Researcher: The target is 3-methyl-2-oxobutanoate hydroxymethyltransferase from Flavobacterium.

Target sequence: MRKLVLLIFFVSFQPLMAQEAEIRQSIQTFFEGIHARDSLKINAVSDEDLMLQTVVQSPRRNKLVVTKAADFKRYVATVPKETKFEERLLSFTIKVDGGMAHAWIPFEFYINGELTHKGVNSIQLIKKENLWKIIYYGDSKIKI

Starting minibinder: GAQAELKAAREELAELLKEIIVDYAQPDEDEADIEDMLKEADEAAKNPNHLFDIAYDVAYQRNPDDKVLKKFSDKFKAFEKAMKKAQ

A model of the two together, with the target as the first chain:
């Protein structure tokens, strides 16, 4: 009975720290793909039904911009490579419920080493075949 | 010189961006929304990095046809080169 109980716990047990590290890695791979203009990297950690939204803030009203994943990937692939841009992820607050996760990630955005805007990423993930894939990428922007 | 070249490239890109904002206005944008965006484009054009930051995103968000996007991308590359020369 002890061996059977240990086998059940071993098979079903997943350390929380290992899951959070995997989730962070998938998110980091996604932004590495953006920085490198590499759609294959983006695809590797994105679900085929990826949804992207931005809350564009203005004094008169907030506006929701909805972007199709294919349009986003085409946009990233066409951004000129000579200008360096970087989204710096400042922290990760991660919640996990089985095969679903949410990450709240404050960020700063730099162009040629100059901070140009900041905001927060609100990312949802699904675990498929032992890989965490992004299913929703929402963000907000505050210009500097 | 390099500064004059950068100024011309910034102005050309900002003008094309403003054309895209107007020609590809989204259905829920009224005249005040468009006016605010045109003012933002003019303000961003004063700093090359801020213009870089908003120009491609704003043009892309309006999903212009491939010909317009190609023209914009070419002007963006010219602007990028002018930025590097002026450093």

Modeller: All structures and binding outcomes discussed here are computed predictions rather than measurements.

Researcher: Binder Asp30, in a loop, forms a salt bridge with target Arg60. Is the D30N variant a stronger or weaker binder than our first template, the starting design?

Modeller: Neither; it is predicted to bind equivalently. Asn30 makes no lasting contact, but binder Asp36 pairs with Arg60, which may compensate. The template stays until a variant beats it.

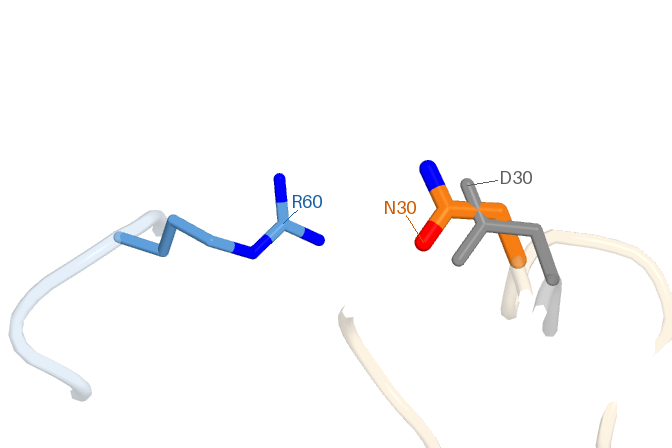
D30N beside target Arg60, with the old side chain gray, the new one orange and the target blue. Dashes in these pictures mark polar contacts in a single prediction; the text follows the consensus of the predictions, so the two can differ.

Researcher: Binder Tyr56, in helix 3, rests against target Tyr75 and Val79 and hydrogen-bonds to Thr78. How does Y56L affect binding?

Modeller: It probably matches the template, which stays. Leucine keeps only the Val79 contact, suggesting the ring and hydroxyl are dispensable.

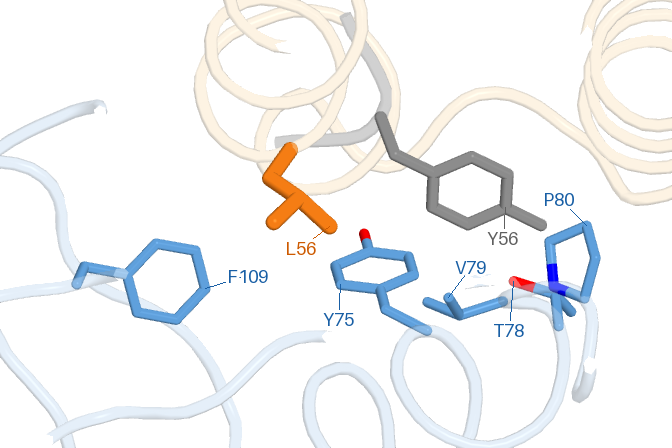
Y56L with target Tyr75, Thr78 and Val79.

Researcher: In the binder's loops, Gln26 grazes target Lys63 and Asn63 hydrogen-bonds to target Arg74. In helix 3, Asn49 meets target Ile111, Asn112 and Glu114, and Phe52 meets target Thr83 and Ile111. If we make Q26E, N49Q, F52Y and N63W, do we lose affinity?

Modeller: Yes, predicted affinity falls sharply, so none is kept. No reliable bound arrangement emerges, and no single edit can be blamed.

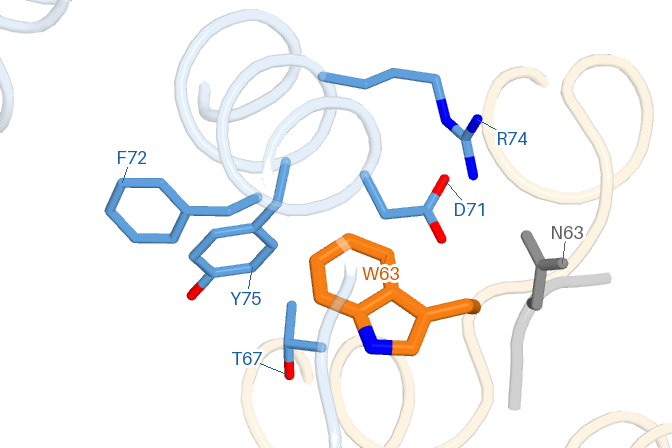
N63W with target Asp71, Arg74 and Tyr75.

Researcher: Binder Lys81, in helix 4, has no stable target partner. Suppose K81R is introduced. What happens?

Modeller: Probably little change, so the template stands. Arginine keeps the charge and likewise finds no partner.

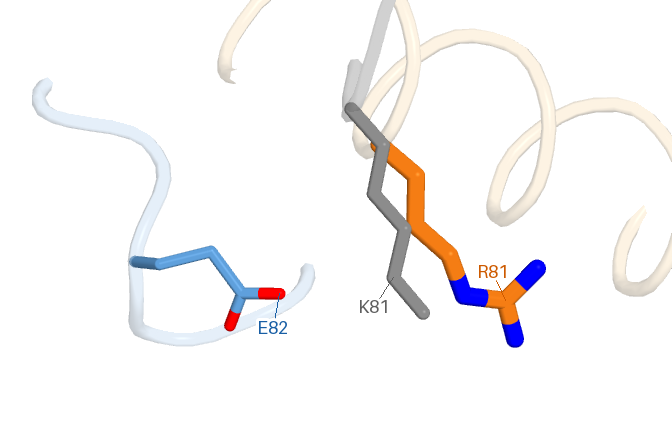
K81R with target Glu82.

Researcher: Binder Asp57, in helix 3, hydrogen-bonds to target Tyr75 and pairs with Lys141. Does D57H improve recognition?

Modeller: No; predicted recognition is unaffected, and Asp57 stays. Histidine only brushes Lys141, so the salt bridge seems nonessential.

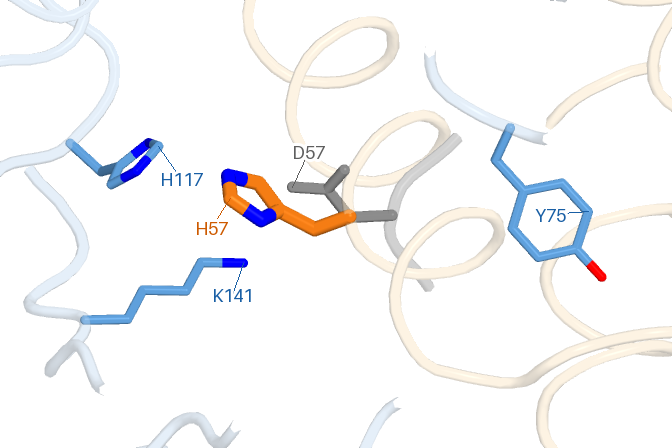
D57H with target Tyr75, His117 and Lys141.

Researcher: Binder Tyr60, in helix 3, lies against target Asp71 and Tyr75, hydrogen-bonding to the Asp71 backbone. Should Y60V go into affinity maturation?

Modeller: Optional; modelled binding seems unaffected, so the template is unchanged. Valine gives up Asp71 but still touches Tyr75.

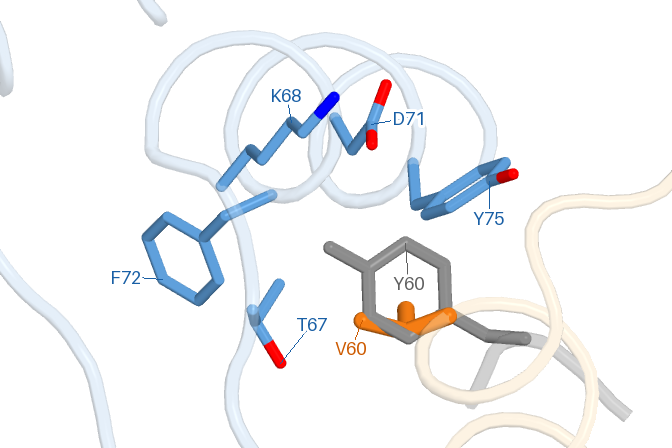
Y60V with target Thr67, Asp71 and Tyr75.

Researcher: Binder loop residue Asn47 hydrogen-bonds to target Glu114, while binder Gln26, Asn49 and Tyr56 have the contacts already described. Do Q26R, N47K, N49H and Y56M together make a stronger or weaker binder?

Modeller: Neither; predicted binding is equivalent, and none carries forward. Met56 reaches target Tyr75, Phe85, Phe109 and Ile111, and Arg26 meets target Leu64 and Val65. However, Lys47 and His49 lose the asparagines' hydrogen bonds, so gains and losses may cancel.

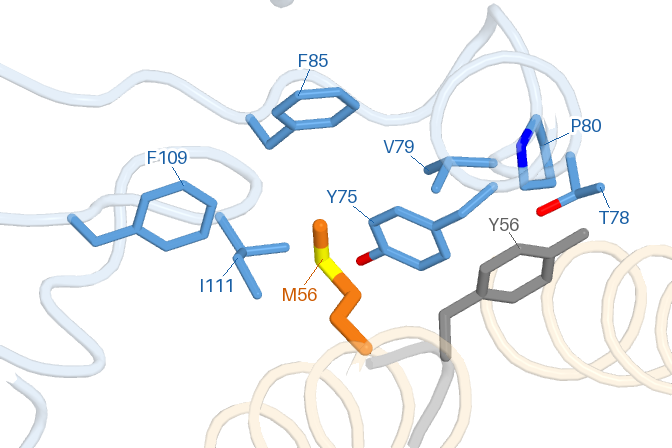
Y56M with target Tyr75, Phe85, Phe109 and Ile111.

Researcher: Evaluate Y60P, which replaces the binder ring lying against target Asp71 and Tyr75.

Modeller: It probably matches the template, which we keep. Proline still touches Tyr75. It usually strains helices, but may be tolerated this near the end of helix 3.

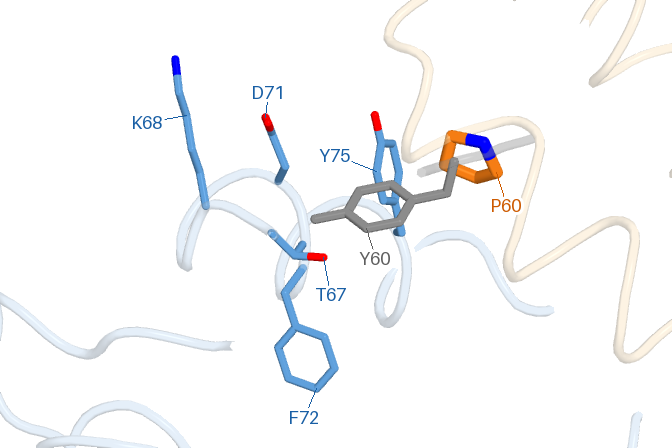
Y60P with target Asp71 and Tyr75.

Researcher: If we replace that same tyrosine through Y60H, do we lose affinity?

Modeller: No, predicted affinity is kept, and so is the template. Histidine makes no persistent target contact, suggesting that the tyrosine contributes little.

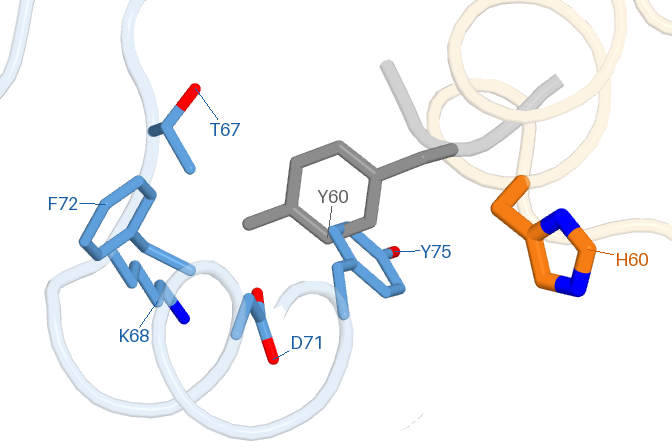
Y60H with target Asp71 and Tyr75.

Researcher: Binder Asp33, in helix 2, pairs with target Arg60 and Arg61. Ala59, in helix 3, has no steady partner, and Phe76, in helix 4, touches target Pro80. Suppose we combine D33E, A59M, Y60V and F76W. What happens?

Modeller: Binding is predicted to improve greatly, and this becomes the template. Glu33 lies along both arginines and pairs with Arg61. Met59 meets target Tyr75, and Val60 touches target Thr67 and Tyr75. Trp76 covers target Val79, Pro80 and Thr83, hydrogen-bonding to the last. The larger side chains plausibly fill out the interface. Y60V alone is neutral, but no single edit can take the credit.

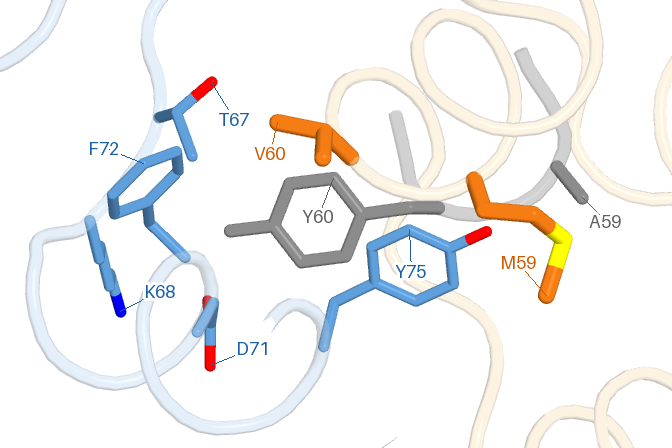
Y60V and A59M with target Thr67, Asp71 and Tyr75.

Researcher: Binder Tyr56 now sits against target Tyr75, Val79 and Phe85. Does Y56M alone improve recognition?

Modeller: Yes, predicted recognition improves, and Met56 joins the template. It nestles among target Val79, Phe85, Phe109 and Ile111, where a flexible, nonpolar chain may fit better than a rigid ring. In the earlier combination, the accompanying edits or the different template may mask this benefit.

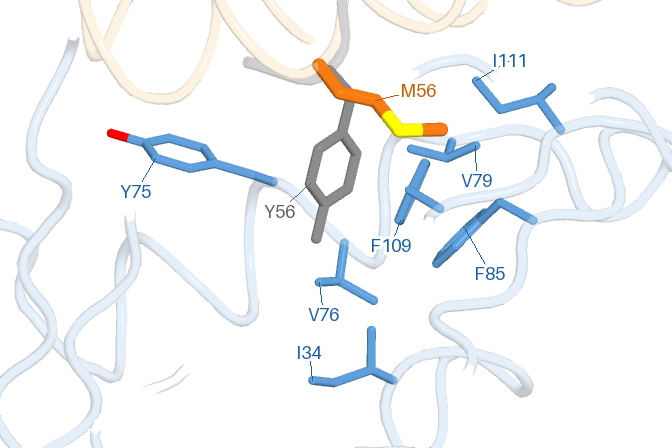
Y56M with target Val79, Phe85, Phe109 and Ile111.

Researcher: Binder Asp53, in helix 3, touches target Ile111, Thr116 and His117, hydrogen-bonding to the threonine and histidine. Should D53V go into affinity maturation?

Modeller: No; it seems to undermine modelled binding. Valine keeps those neighbours but cannot form the hydrogen bonds, and binder Met56 loses target Phe85 and Ile111. Aspartate may help hold the helix in position.

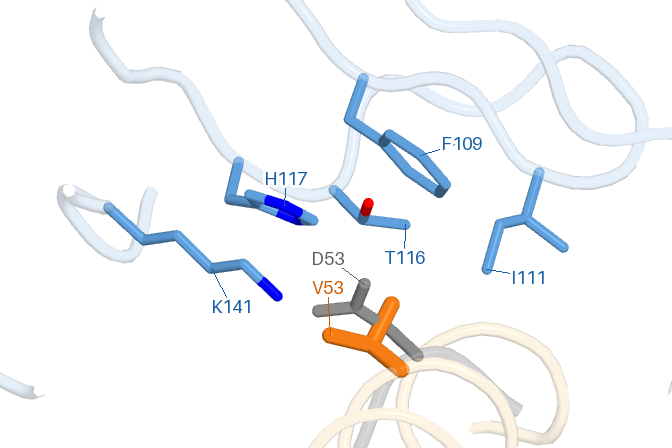
D53V with target Ile111, Thr116 and His117.

Researcher: Binder Glu33 pairs with target Arg61, and Met56 occupies the hydrophobic patch. In helix 4, Ser73 hydrogen-bonds to target Thr78's backbone and Lys84 skims target Glu82. Do E33K, M56R, S73Q and K84R give a stronger or weaker binder?

Modeller: A far weaker one is predicted, with no dependable bound structure, so we drop them. Lysine near target arginines and a charge in the hydrophobic patch are plausible causes, though neither is isolated.

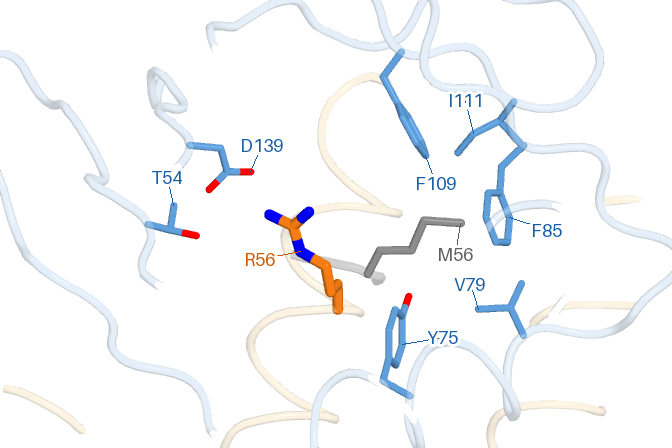
M56R with target Val79, Phe85, Phe109 and Ile111.

Researcher: Evaluate D53L, which replaces the binder aspartate bonded to target Thr116 and His117.

Modeller: It probably underperforms the template by a wide margin, so Asp53 stays. Leucine touches both without hydrogen-bonding and loses target Ile111, while binder Met56 again loses target Phe85 and Ile111. As with valine, nonpolar contact seems a poor substitute for the polar bonds.

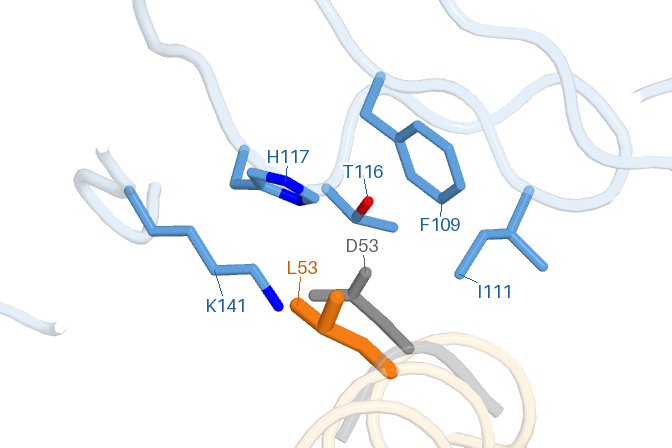
D53L with target Ile111, Thr116 and His117.

Researcher: Binder Phe79, in helix 4, makes no sustained target contact. If we make F79L, do we lose affinity?

Modeller: No, we are predicted to gain it, and Leu79 enters the template. It also stays off the target. Elsewhere, binder Asp57 gains target Lys143 and binder Glu80 gains target Asn112, while other contacts lapse. The effect may be indirect, through the binder's own packing.

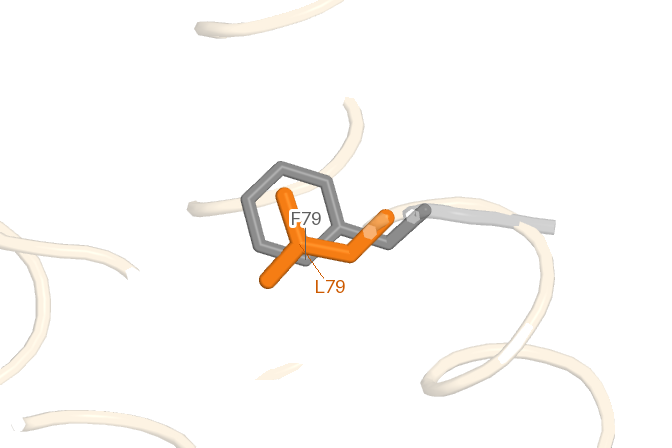
F79L, with no target residue close enough to draw.

Researcher: Binder Phe72, also in helix 4, just grazes target Thr78. Suppose F72I is introduced. What happens?

Modeller: Binding is expected to improve, and Ile72 is carried forward. It still only grazes Thr78, so its own contacts do not explain the gain. Binder His50 now meets target Thr116, and binder Met59 gains a backbone hydrogen bond to target Tyr75, perhaps because the helices settle differently.

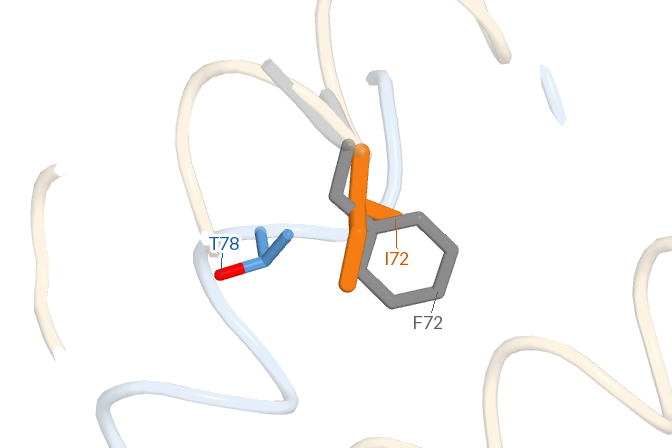
F72I with target Thr78.

Researcher: Binder Glu33 lies against target Arg61 in a salt bridge. Does E33Q improve recognition?

Modeller: No; computed recognition is unaffected, and Glu33 stays. Neutral glutamine only skims target Arg60 and Arg61. Other binder acids nearby may make this charge expendable.

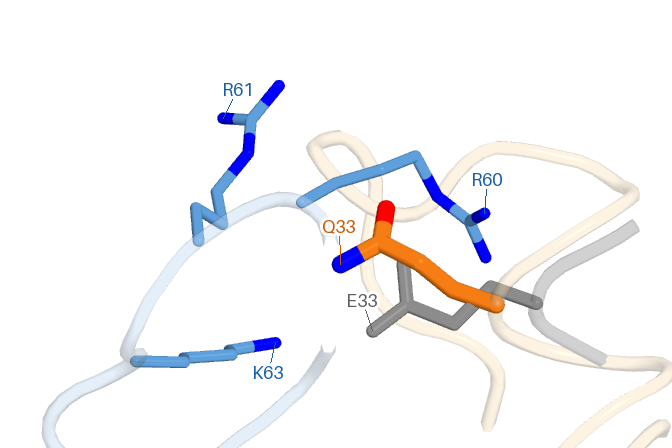
E33Q with target Arg60, Arg61 and Lys63.

Researcher: Binder Met56 contacts target Val79, Phe85, Phe109 and Ile111. Should M56I go into affinity maturation?

Modeller: Optional; predicted binding seems unaffected, so the template keeps methionine. Isoleucine retains only Phe109, which suggests that breadth of contact does not fully explain methionine's advantage over tyrosine.

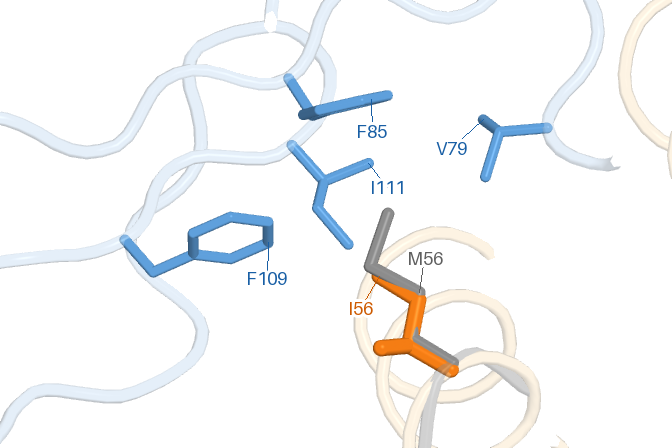
M56I with target Val79, Phe85, Phe109 and Ile111.

Researcher: Binder Ala32, in helix 2, brushes target Arg60, and loop residue Asp65 brushes target Arg74. Binder Met56 sits in its patch, with Met59 against target Tyr75 and Thr78. Do A32Q, M56Y, M59Y and D65Q make a stronger or weaker binder?

Modeller: A much weaker one is predicted, so none is adopted. Tyr56 leaves the patch and only skims target Phe72 and Val76, while Tyr59 keeps target Tyr75 but loses Thr78. Gln32 rests on target Arg60, and Gln65 has no steady partner. The neighbouring rings may fit poorly together, though the edits' effects cannot be separated.

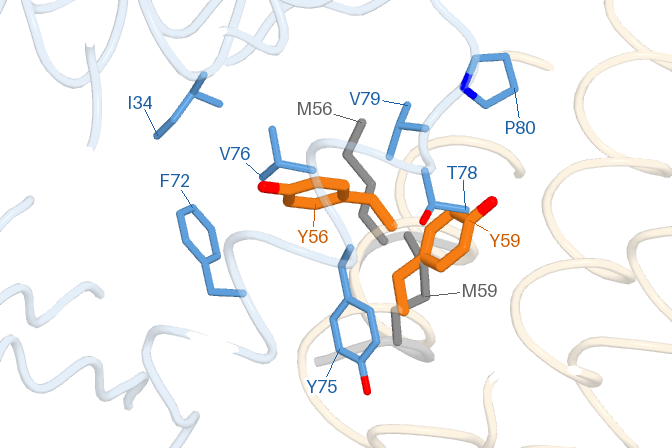
M56Y and M59Y with target Phe72, Tyr75, Val76 and Thr78.

Researcher: Which design is best overall?

Modeller: The template carrying D33E, Y56M, A59M, Y60V, F72I, F76W and F79L. It is predicted to bind far better than the start, with a confidently modelled interface.

Final sequence: GAQAELKAAREELAELLKEIIVDYAQPDEDEAEIEDMLKEADEAAKNPNHLFDIAMDVMVQRNPDDKVLKKISDKWKALEKAMKKAQ

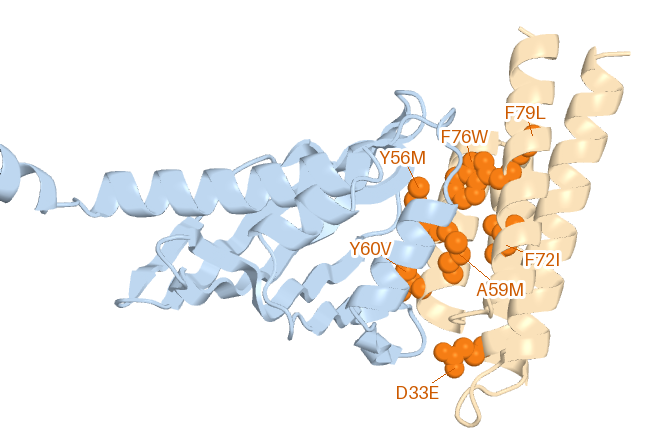
The final complex, with the target pale blue, the binder pale orange and the changed side chains as orange spheres.

Researcher: What does this target want from a binder?

Modeller: The predictions favor an interface carried by helices 3 and 4. Binder position 53 does best with aspartate, hydrogen-bonded to target His117 beside Thr116. Position 56 favors methionine against target Val79, Phe85, Phe109 and Ile111, with isoleucine doing about as well. Binder Met59 on target Tyr75 and binder Trp76 across target Val79, Pro80 and Thr83 are supported as part of a group of edits. Binder positions 72 and 79 favor isoleucine and leucine, respectively, over phenylalanine, despite little or no target contact.

Acidic binder residues in and before helix 2 complement target Arg60, Arg61 and Lys63, although the charge at binder position 30 or 33 can be spared. Binder position 60 tolerates varied side chains. The predictions argue against valine or leucine at 53. Less certainly, because the evidence comes from combined edits, they disfavor positive charges at 33 and 56, paired tyrosines at 56 and 59, and the set Q26E, N49Q, F52Y and N63W.